# Side-chain requirements for a minibinder against a Carnobacterium DUF2247 protein

The site considered here, on a DUF2247 family protein from Carnobacterium, mixes amides and acids with tyrosine rings, methionine and proline. A binder must cover the nonpolar surfaces while compensating the polar groups for the water it displaces. All structures and binding outcomes below come from computation, and none has been measured.

Target sequence: MKLKNVKLTNIRYNWSTIYVGIEEGYFDETVLTDYAIELMEKGEDSDFINELAWGISKDELPEVMLNIKISYLPEIDETKFEWSFENEKLRYVYLSNLKNESKDNQELLNGITQFYDNHNYPEDMIPFINYMPQDSPSNENDMLKKFNEFLKIEKEKLLG

Starting minibinder, 89 residues: MILTPEESLILQDYMSKVFQIAEETDDVEELRRLVREWAKEAFEKGGVNSLRRMKEHIEHHASTGKVPGVTKEDHKDTLEVLEELIGEQ

Predicted structure:
Amino acid sequence: MKLKNVKLTNIRYNWSTIYVGIEEGYFDETVLTDYAIELMEKGEDSDFINELAWGISKDELPEVMLNIKISYLPEIDETKFEWSFENEKLRYVYLSNLKNESKDNQELLNGITQFYDNHNYPEDMIPFINYMPQDSPSNENDMLKKFNEFLKIEKEKLLG
Amino acid sequence: MILTPEESLILQDYMSKVFQIAEETDDVEELRRLVREWAKEAFEKGGVNSLRRMKEHIEHHASTGKVPGVTKEDHKDTLEVLEELIGEQ
Repeated sequence: MKLKNVKLTNIRYNWSTIYVGIEEGYFDETVLTDYAIELMEKGEDSDFINELAWGISKDELPEVMLNIKISYLPEIDETKFEWSFENEKLRYVYLSNLKNESKDNQELLNGITQFYDNHNYPEDMIPFINYMPQDSPSNENDMLKKFNEFLKIEKEKLLG
Repeated sequence: MILTPEESLILQDYMSKVFQIAEETDDVEELRRLVREWAKEAFEKGGVNSLRRMKEHIEHHASTGKVPGVTKEDHKDTLEVLEELIGEQ
């Protein structure tokens, strides 16, 4: 996933979103360059931000992540900083883009199930995982109705 | 372990079909044959590491019991076949 995917959702993001997104595997290191360019366009001009804008290697990433944690994450109220909140935000962004980019319902449901399998089996996603036994004659349309309601609820949590 | 898109489809197919067939036939040797067939697809996509990823995800489902109607014992034969195939490499 790239920074542009987050921008398409109009969900707010900051250094906590970027940090958690890298640690949870939503972004590779290139998100740092994209975010640094955005910050420079808004007037930031530190040596660190300029270095990120030029690009970093994977070998540099651990040192860069430590500096982000120390220098930028204390600016966010740590009593309100919740890893789970940023993780749910990133999940919403990912699944929202998956919905928009999938060409049919089967591709969407397969991608949703792939996310479930690769992100520690979130219990709140079980109702629309395509290999789960269904209570009644559920079908693709019923699972997608549950998925769309899930996305709506998650978006409301992020805006509240 | 992160599944590739193709590995994810193989796991999804296993989760939705193999146990259902095993429950209907009650034939352990037929179940093991079907598991070997599906494991060949995983091996073709990523070799022994693909089998290890599949085994890890199936172990999770076996330990949690969160798939309604599927028990820990339903996964036992699958895990044994995967261990055999991994050991043959």

Each trial makes substitutions in the template, the best binder found up to that point, and is compared with it.

## Helix 1 and the histidines of helix 3

Trial 1 changes S to F at position 8, Q to K at position 12 and M to H at position 15. Once these substitutions are made, the predicted interaction is severely undermined, and the binder cannot be placed reliably. In the template, S8 rests on the target's Q114 and M15 on its Y131, while Q12 hydrogen-bonds to the target's N130 and N110 backbone. Lysine cannot accept hydrogen bonds as glutamine does, although any of the three substitutions could be responsible.

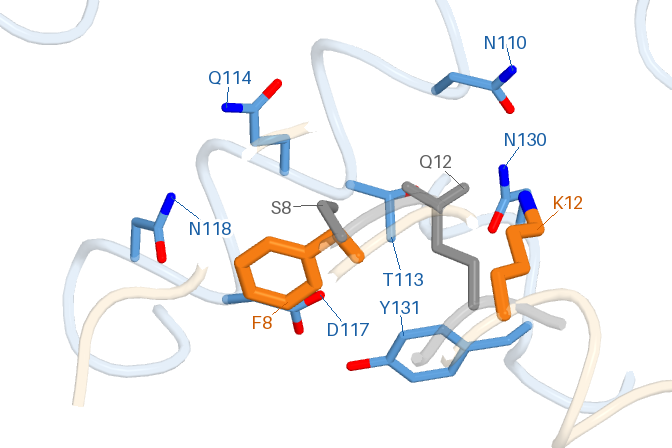
Q to K at position 12 and S to F at position 8, laid onto the template's pose near target N110, Q114 and N130, with old side chains gray, new ones orange and target residues blue. Here and below, any dashes link polar atoms that lie close in one sampled model; the text follows the consensus of the predictions, so the two can differ.

In trial 2, M to Y at position 15 with P to L at position 68 is predicted to reduce affinity greatly. Y15 still meets the target's Y131, and L68 adds target M132 to the proline's contact with P133. However, binder V67 loses P133, and H57 loses its hydrogen bond to the target's D117 backbone. The larger side chains may disturb their neighbours' fit.

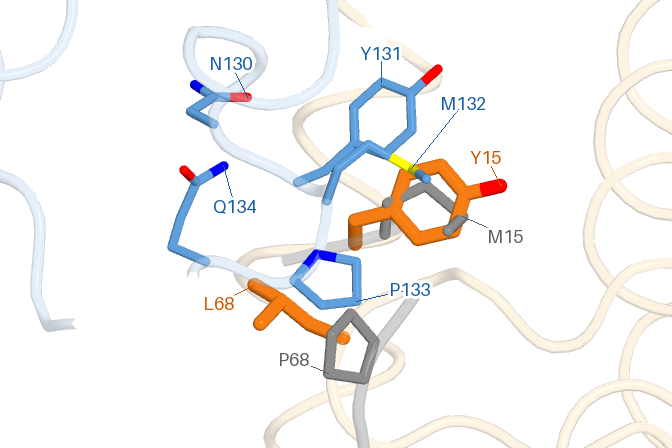
P to L at position 68 and M to Y at position 15 beside target Y131, M132 and P133, with the old binder laid onto the new pose.

Trial 3 combines L to F at position 3, H to Y at position 57 and P to G at position 68, and sharply weakens modelled affinity. No dependable complex emerges. In the template, L3 bonds through its backbone to the target's N118, H57 bonds to target D117 and Y121, and P68 lies against target P133. Crowding by the larger rings and loosening of the loop by glycine are both plausible.

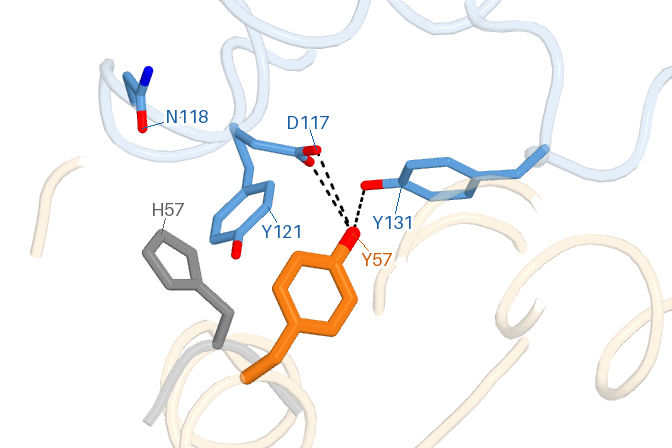
H to Y at position 57, with target D117, N118, Y121 and Y131.

After M to R at position 1, L to M at position 9 and H to D at position 61 in trial 4, the binder is expected to hold the target far more loosely. R1 remains peripheral, and M9 only grazes the target's N110, which leucine covered. H61 lay against target Y121 and Y131 and hydrogen-bonded to the latter, whereas D61 engages Y121 alone. Binder K66 also loses its salt bridge to target E123. New contacts from L11 and F19 apparently do not compensate.

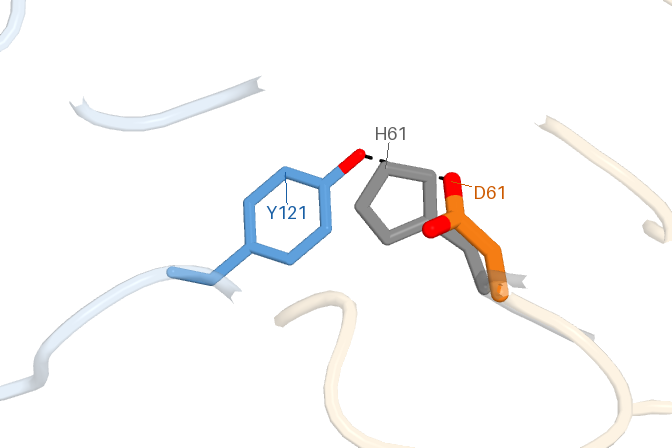
H to D at position 61 beside target Y121, with the old binder laid onto the new pose.

## Helix 2, away from the target

If L to Q at position 31 and L to K at position 34 are introduced, as in trial 5, the target is predicted to find an essentially unchanged partner. Neither position has a lasting contact with it, before or after. The bond from binder H57 to the target's D117 backbone disappears, suggesting that it is dispensable. The starting design remains the template.

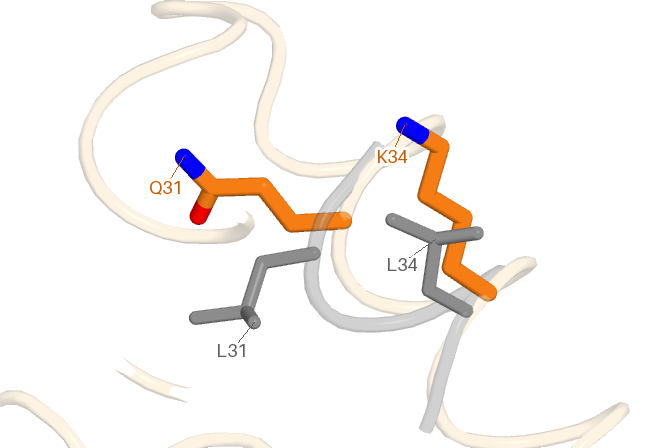
L to Q at position 31 and L to K at position 34, with no target residue near enough to draw.

## Around the target's two tyrosines

Trial 6 brings L to F at position 3, H to Y at position 60 and V to P at position 67. The computed interaction is badly undermined, leaving no trustworthy placement. In the template, H60 lies against the target's Y121, and V67 covers its M132 and P133. Proline could reshape that binder loop, but F3 is also shared with trial 3, so the cause is unresolved.

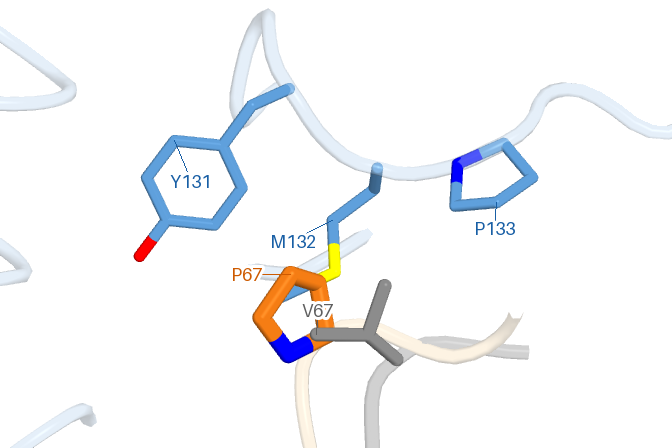
V to P at position 67, laid onto the template's pose near target Y131, M132 and P133.

In trial 7, Q to Y at position 12, S to L at position 16 and H to F at position 57 together cause a large predicted loss of affinity. The binding geometry is again uncertain. Serine only brushed the target's Y131, but Q12 and H57 both made hydrogen bonds. Phenylalanine has no polar group to replace those of histidine, and tyrosine probably cannot reproduce the glutamine's geometry.

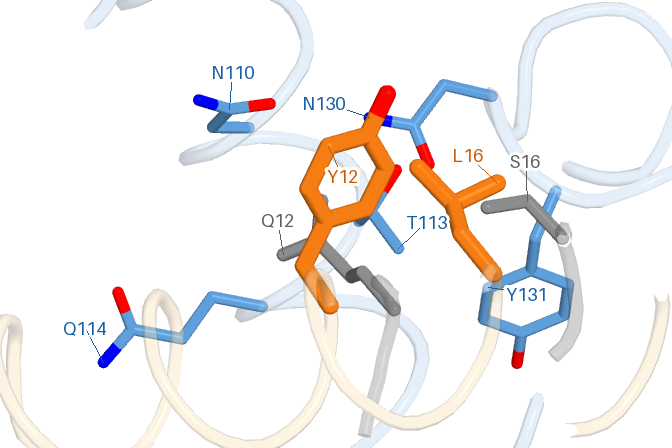
Q to Y at position 12 and S to L at position 16, laid onto the template's pose near target N110, T113, N130 and Y131.

Trial 8, S to D at position 8 with L to F at position 11, markedly weakens predicted affinity. Where serine rested on the target's Q114, aspartate sits near the like charge of target D117. F11 reaches target Y131, whereas leucine merely skimmed D117. The binder shifts, giving up the contacts of I2 with target N118 and L9 with N110, along with the Q12 bond to the N110 backbone. Repulsion, added bulk or both may drive the movement.

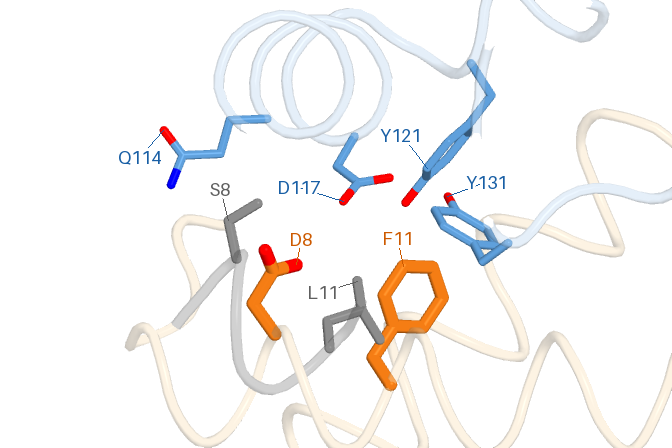
S to D at position 8 and L to F at position 11, with target Q114, D117, Y121 and Y131.

After M to P at position 15 and H to F at position 60 in trial 9, the modelled hold is much looser, and no credible arrangement is found. The original residues lay against the target's Y131 and Y121, respectively. Proline lacks the backbone NH that a helix needs, so distortion of helix 1 is a reasonable suspicion.

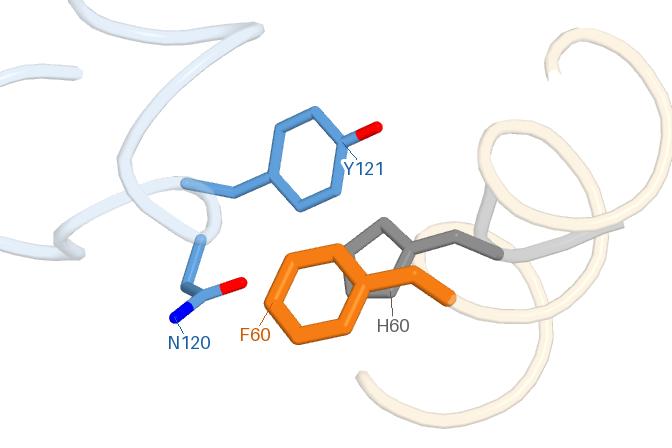
H to F at position 60, with target N120 and Y121.

## The far end of helix 1 and its surroundings

Given I to L at position 21 and T to V at position 78 in trial 10, the target is predicted to find a tighter partner. Neither position contacts it steadily in either form. Elsewhere, binder F19 gains target Y131, E23 gains P133 and H61 exchanges Y121 for Y116, while the K66 salt bridge and the H57 bond to the D117 backbone lapse. Altered packing within the binder may reposition its helices. This variant becomes the template.

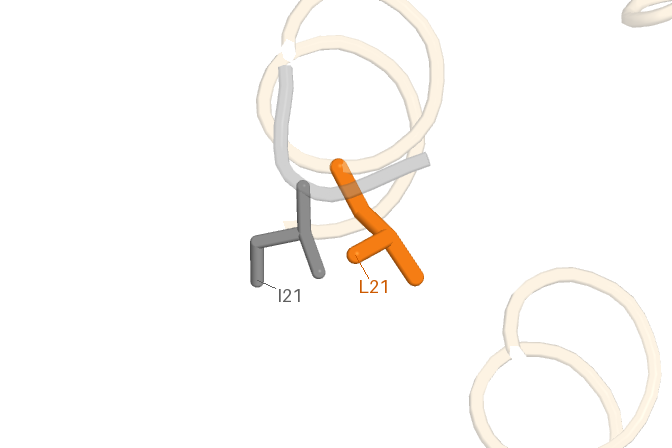
I to L at position 21, with the old binder laid onto the new pose and no target residue near enough to draw.

Once trial 11 changes M to G at position 1 and F to L at position 19, the predicted interaction is strongly undermined. Position 1 hardly reaches the target's N118 either way. F19, however, lay against target Y131 and P133, which leucine scarcely reaches, and binder S16 and E23 lose their contacts with that patch too. Loss of the broad aromatic face is the likelier explanation, though it is not isolated.

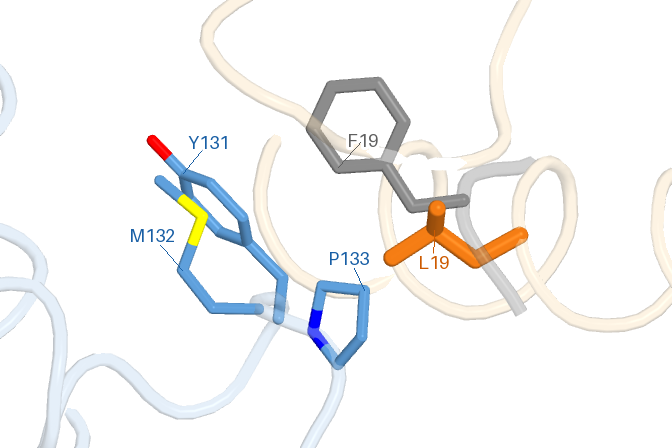
F to L at position 19, with target Y131, M132 and P133.

In trial 12, E to Q at position 23 with L to F at position 31 enhances computed affinity. Glutamate lay against the target's P133, whereas glutamine only brushes P133 and Q134. Position 31 stays off the interface, and binder H61 regains target Y121. Removing a charge near an acidic target may help, as may internal packing by F31, but the contacts do not settle this. Both substitutions enter the template.

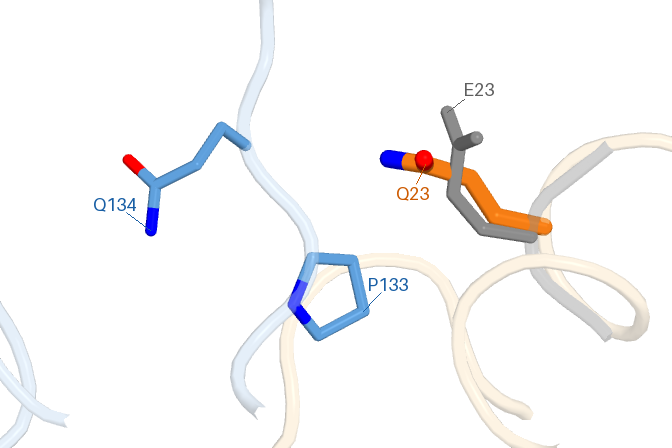
E to Q at position 23, with target P133 and Q134.

Trial 13 combines S to E at position 16, Q to R at position 23 and H to F at position 75, leaving predicted affinity about as it is. E16 keeps the serine's contact with the target's Y131, and position 75 stays out of contact. R23 lies against target P133 and forms a salt bridge with D135, but exposed ion pairs often barely repay the cost of shedding water. The template is retained.

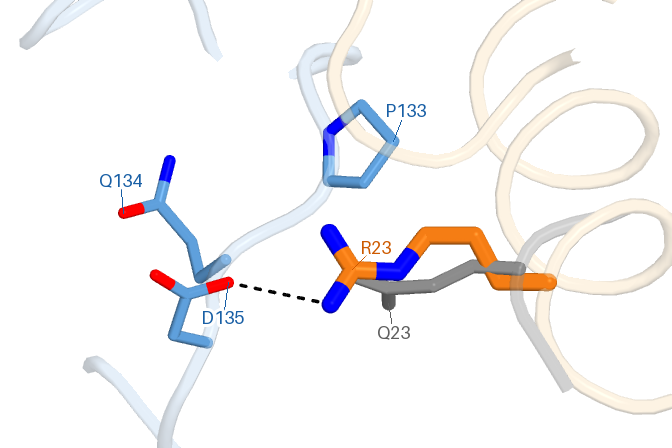
Q to R at position 23, with target P133, Q134 and D135.

## The N-terminal loop and helix 3

After L to Y at position 3 and L to M at position 11 in trial 14, the binder is expected to grip far more loosely. Y3 keeps the leucine's backbone bonds to the target's Q114 and N118 and its contact with D117, and adds packing against N118. M11 presses on D117, which L11 only skimmed. These contacts do not explain the loss.

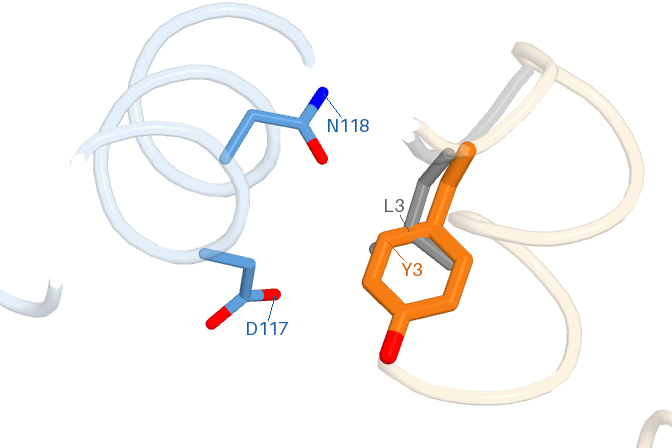
L to Y at position 3, with target D117 and N118.

With I to A at position 2 and H to Y at position 60 in trial 15, the target is predicted to find much the same partner, and the template stands. Alanine gives up most of the isoleucine's contact with target N118, while Y60 lies against target Y121 as histidine did. Tyrosine is thus tolerated here, which turns suspicion in trial 6 toward F3 or P67.

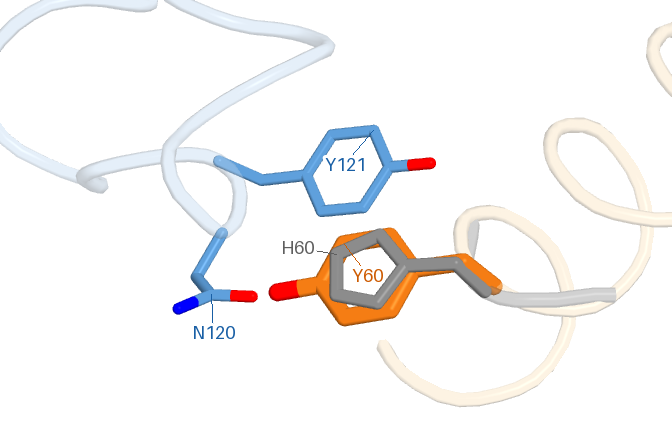
H to Y at position 60, with target N120 and Y121.

Once trial 16 changes Y to F at position 14, M to I at position 54 and H to S at position 57, the predicted interaction is strengthened. Positions 14 and 54 remain off the interface. S57 still touches the target's Y121 but gives up the histidine's hydrogen bond to it and the contact with D117. Binder R53 now bonds to the D117 backbone, and L11 and Q12 gain contact with target Y131, although H61 loses its bond to Y131 and its packing against Y116. The small serine may make room for R53, but the credit belongs to the set, which becomes the template.

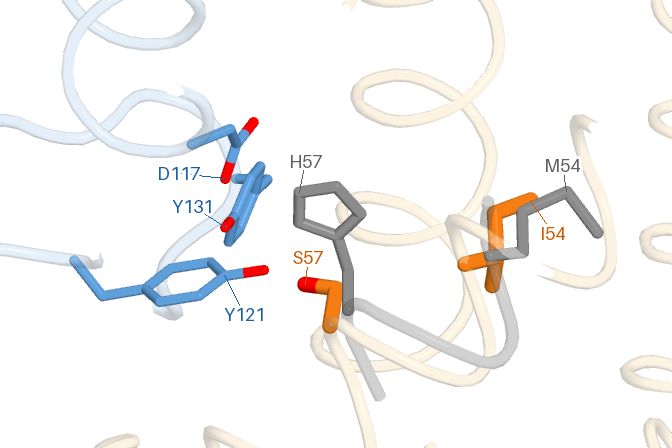
H to S at position 57 and M to I at position 54, with target D117, Y121 and Y131.

In trial 17, I to V at position 2, L to Y at position 3 and E to W at position 56 greatly reduce predicted affinity. V2 retreats from the target's N118, and position 56 remains marginal to target Y121. Y3 keeps its backbone bonds and gains a hydrogen bond to Y121, but binder R53 loses its bonds to Y121 and the D117 backbone, and L11 moves from Y131 to D117. As in trial 14, the ring at position 3 may fit poorly despite its added contacts.

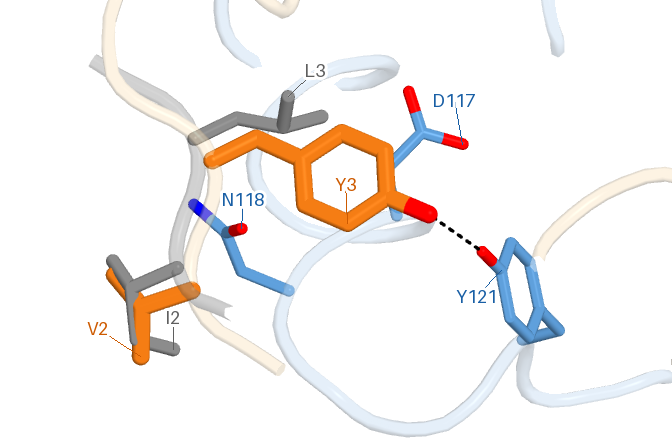
L to Y at position 3 and I to V at position 2, with target D117, N118 and Y121.

## What the target wants from a binder

The best design is that of trial 16, which also carries the substitutions of trials 10 and 12. It is predicted to bind far better than the start, with a confidently modelled interface.

Final sequence: MILTPEESLILQDFMSKVFQLAQETDDVEEFRRLVREWAKEAFEKGGVNSLRRIKESIEHHASTGKVPGVTKEDHKDVLEVLEELIGEQ

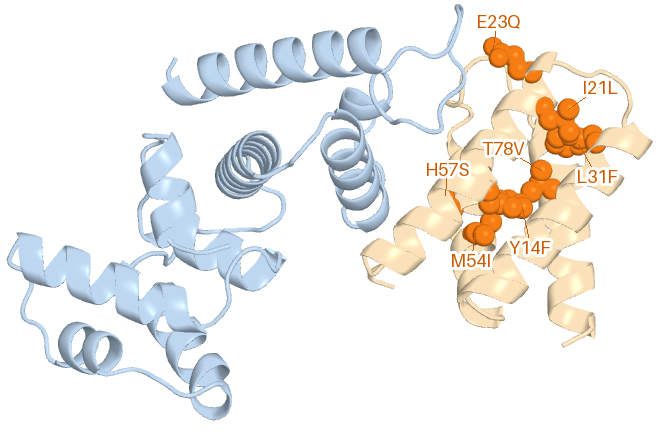
The final complex, with the target pale blue, the binder pale orange and side chains that differ from the start as orange spheres.

The predictions favor surrounding the target's Y131 with binder L11, M15, S16, an aromatic F19 and H61, while F19 and V67 cover target P133. They favor glutamine at position 12 for hydrogen bonds to target N110 and N130, a small uncharged residue at position 8 against Q114, and leucine at position 3, whose backbone bonds to Q114 and N118. Against the target's Y121, the preferred arrangement has R53, a small S57, histidine or tyrosine at position 60, and H61, which also bonds to target Y116. Hydrophobic substitutions away from the interface accompany every predicted gain.

The predictions disfavor aromatic residues at positions 3 and 12, larger rings at 57, acids at 8 and 61, proline within helix 1 and a smaller side chain at 19. Each was tested alongside other substitutions, so these cautions remain inferences. An added contact or salt bridge does not by itself ensure a better predicted fit.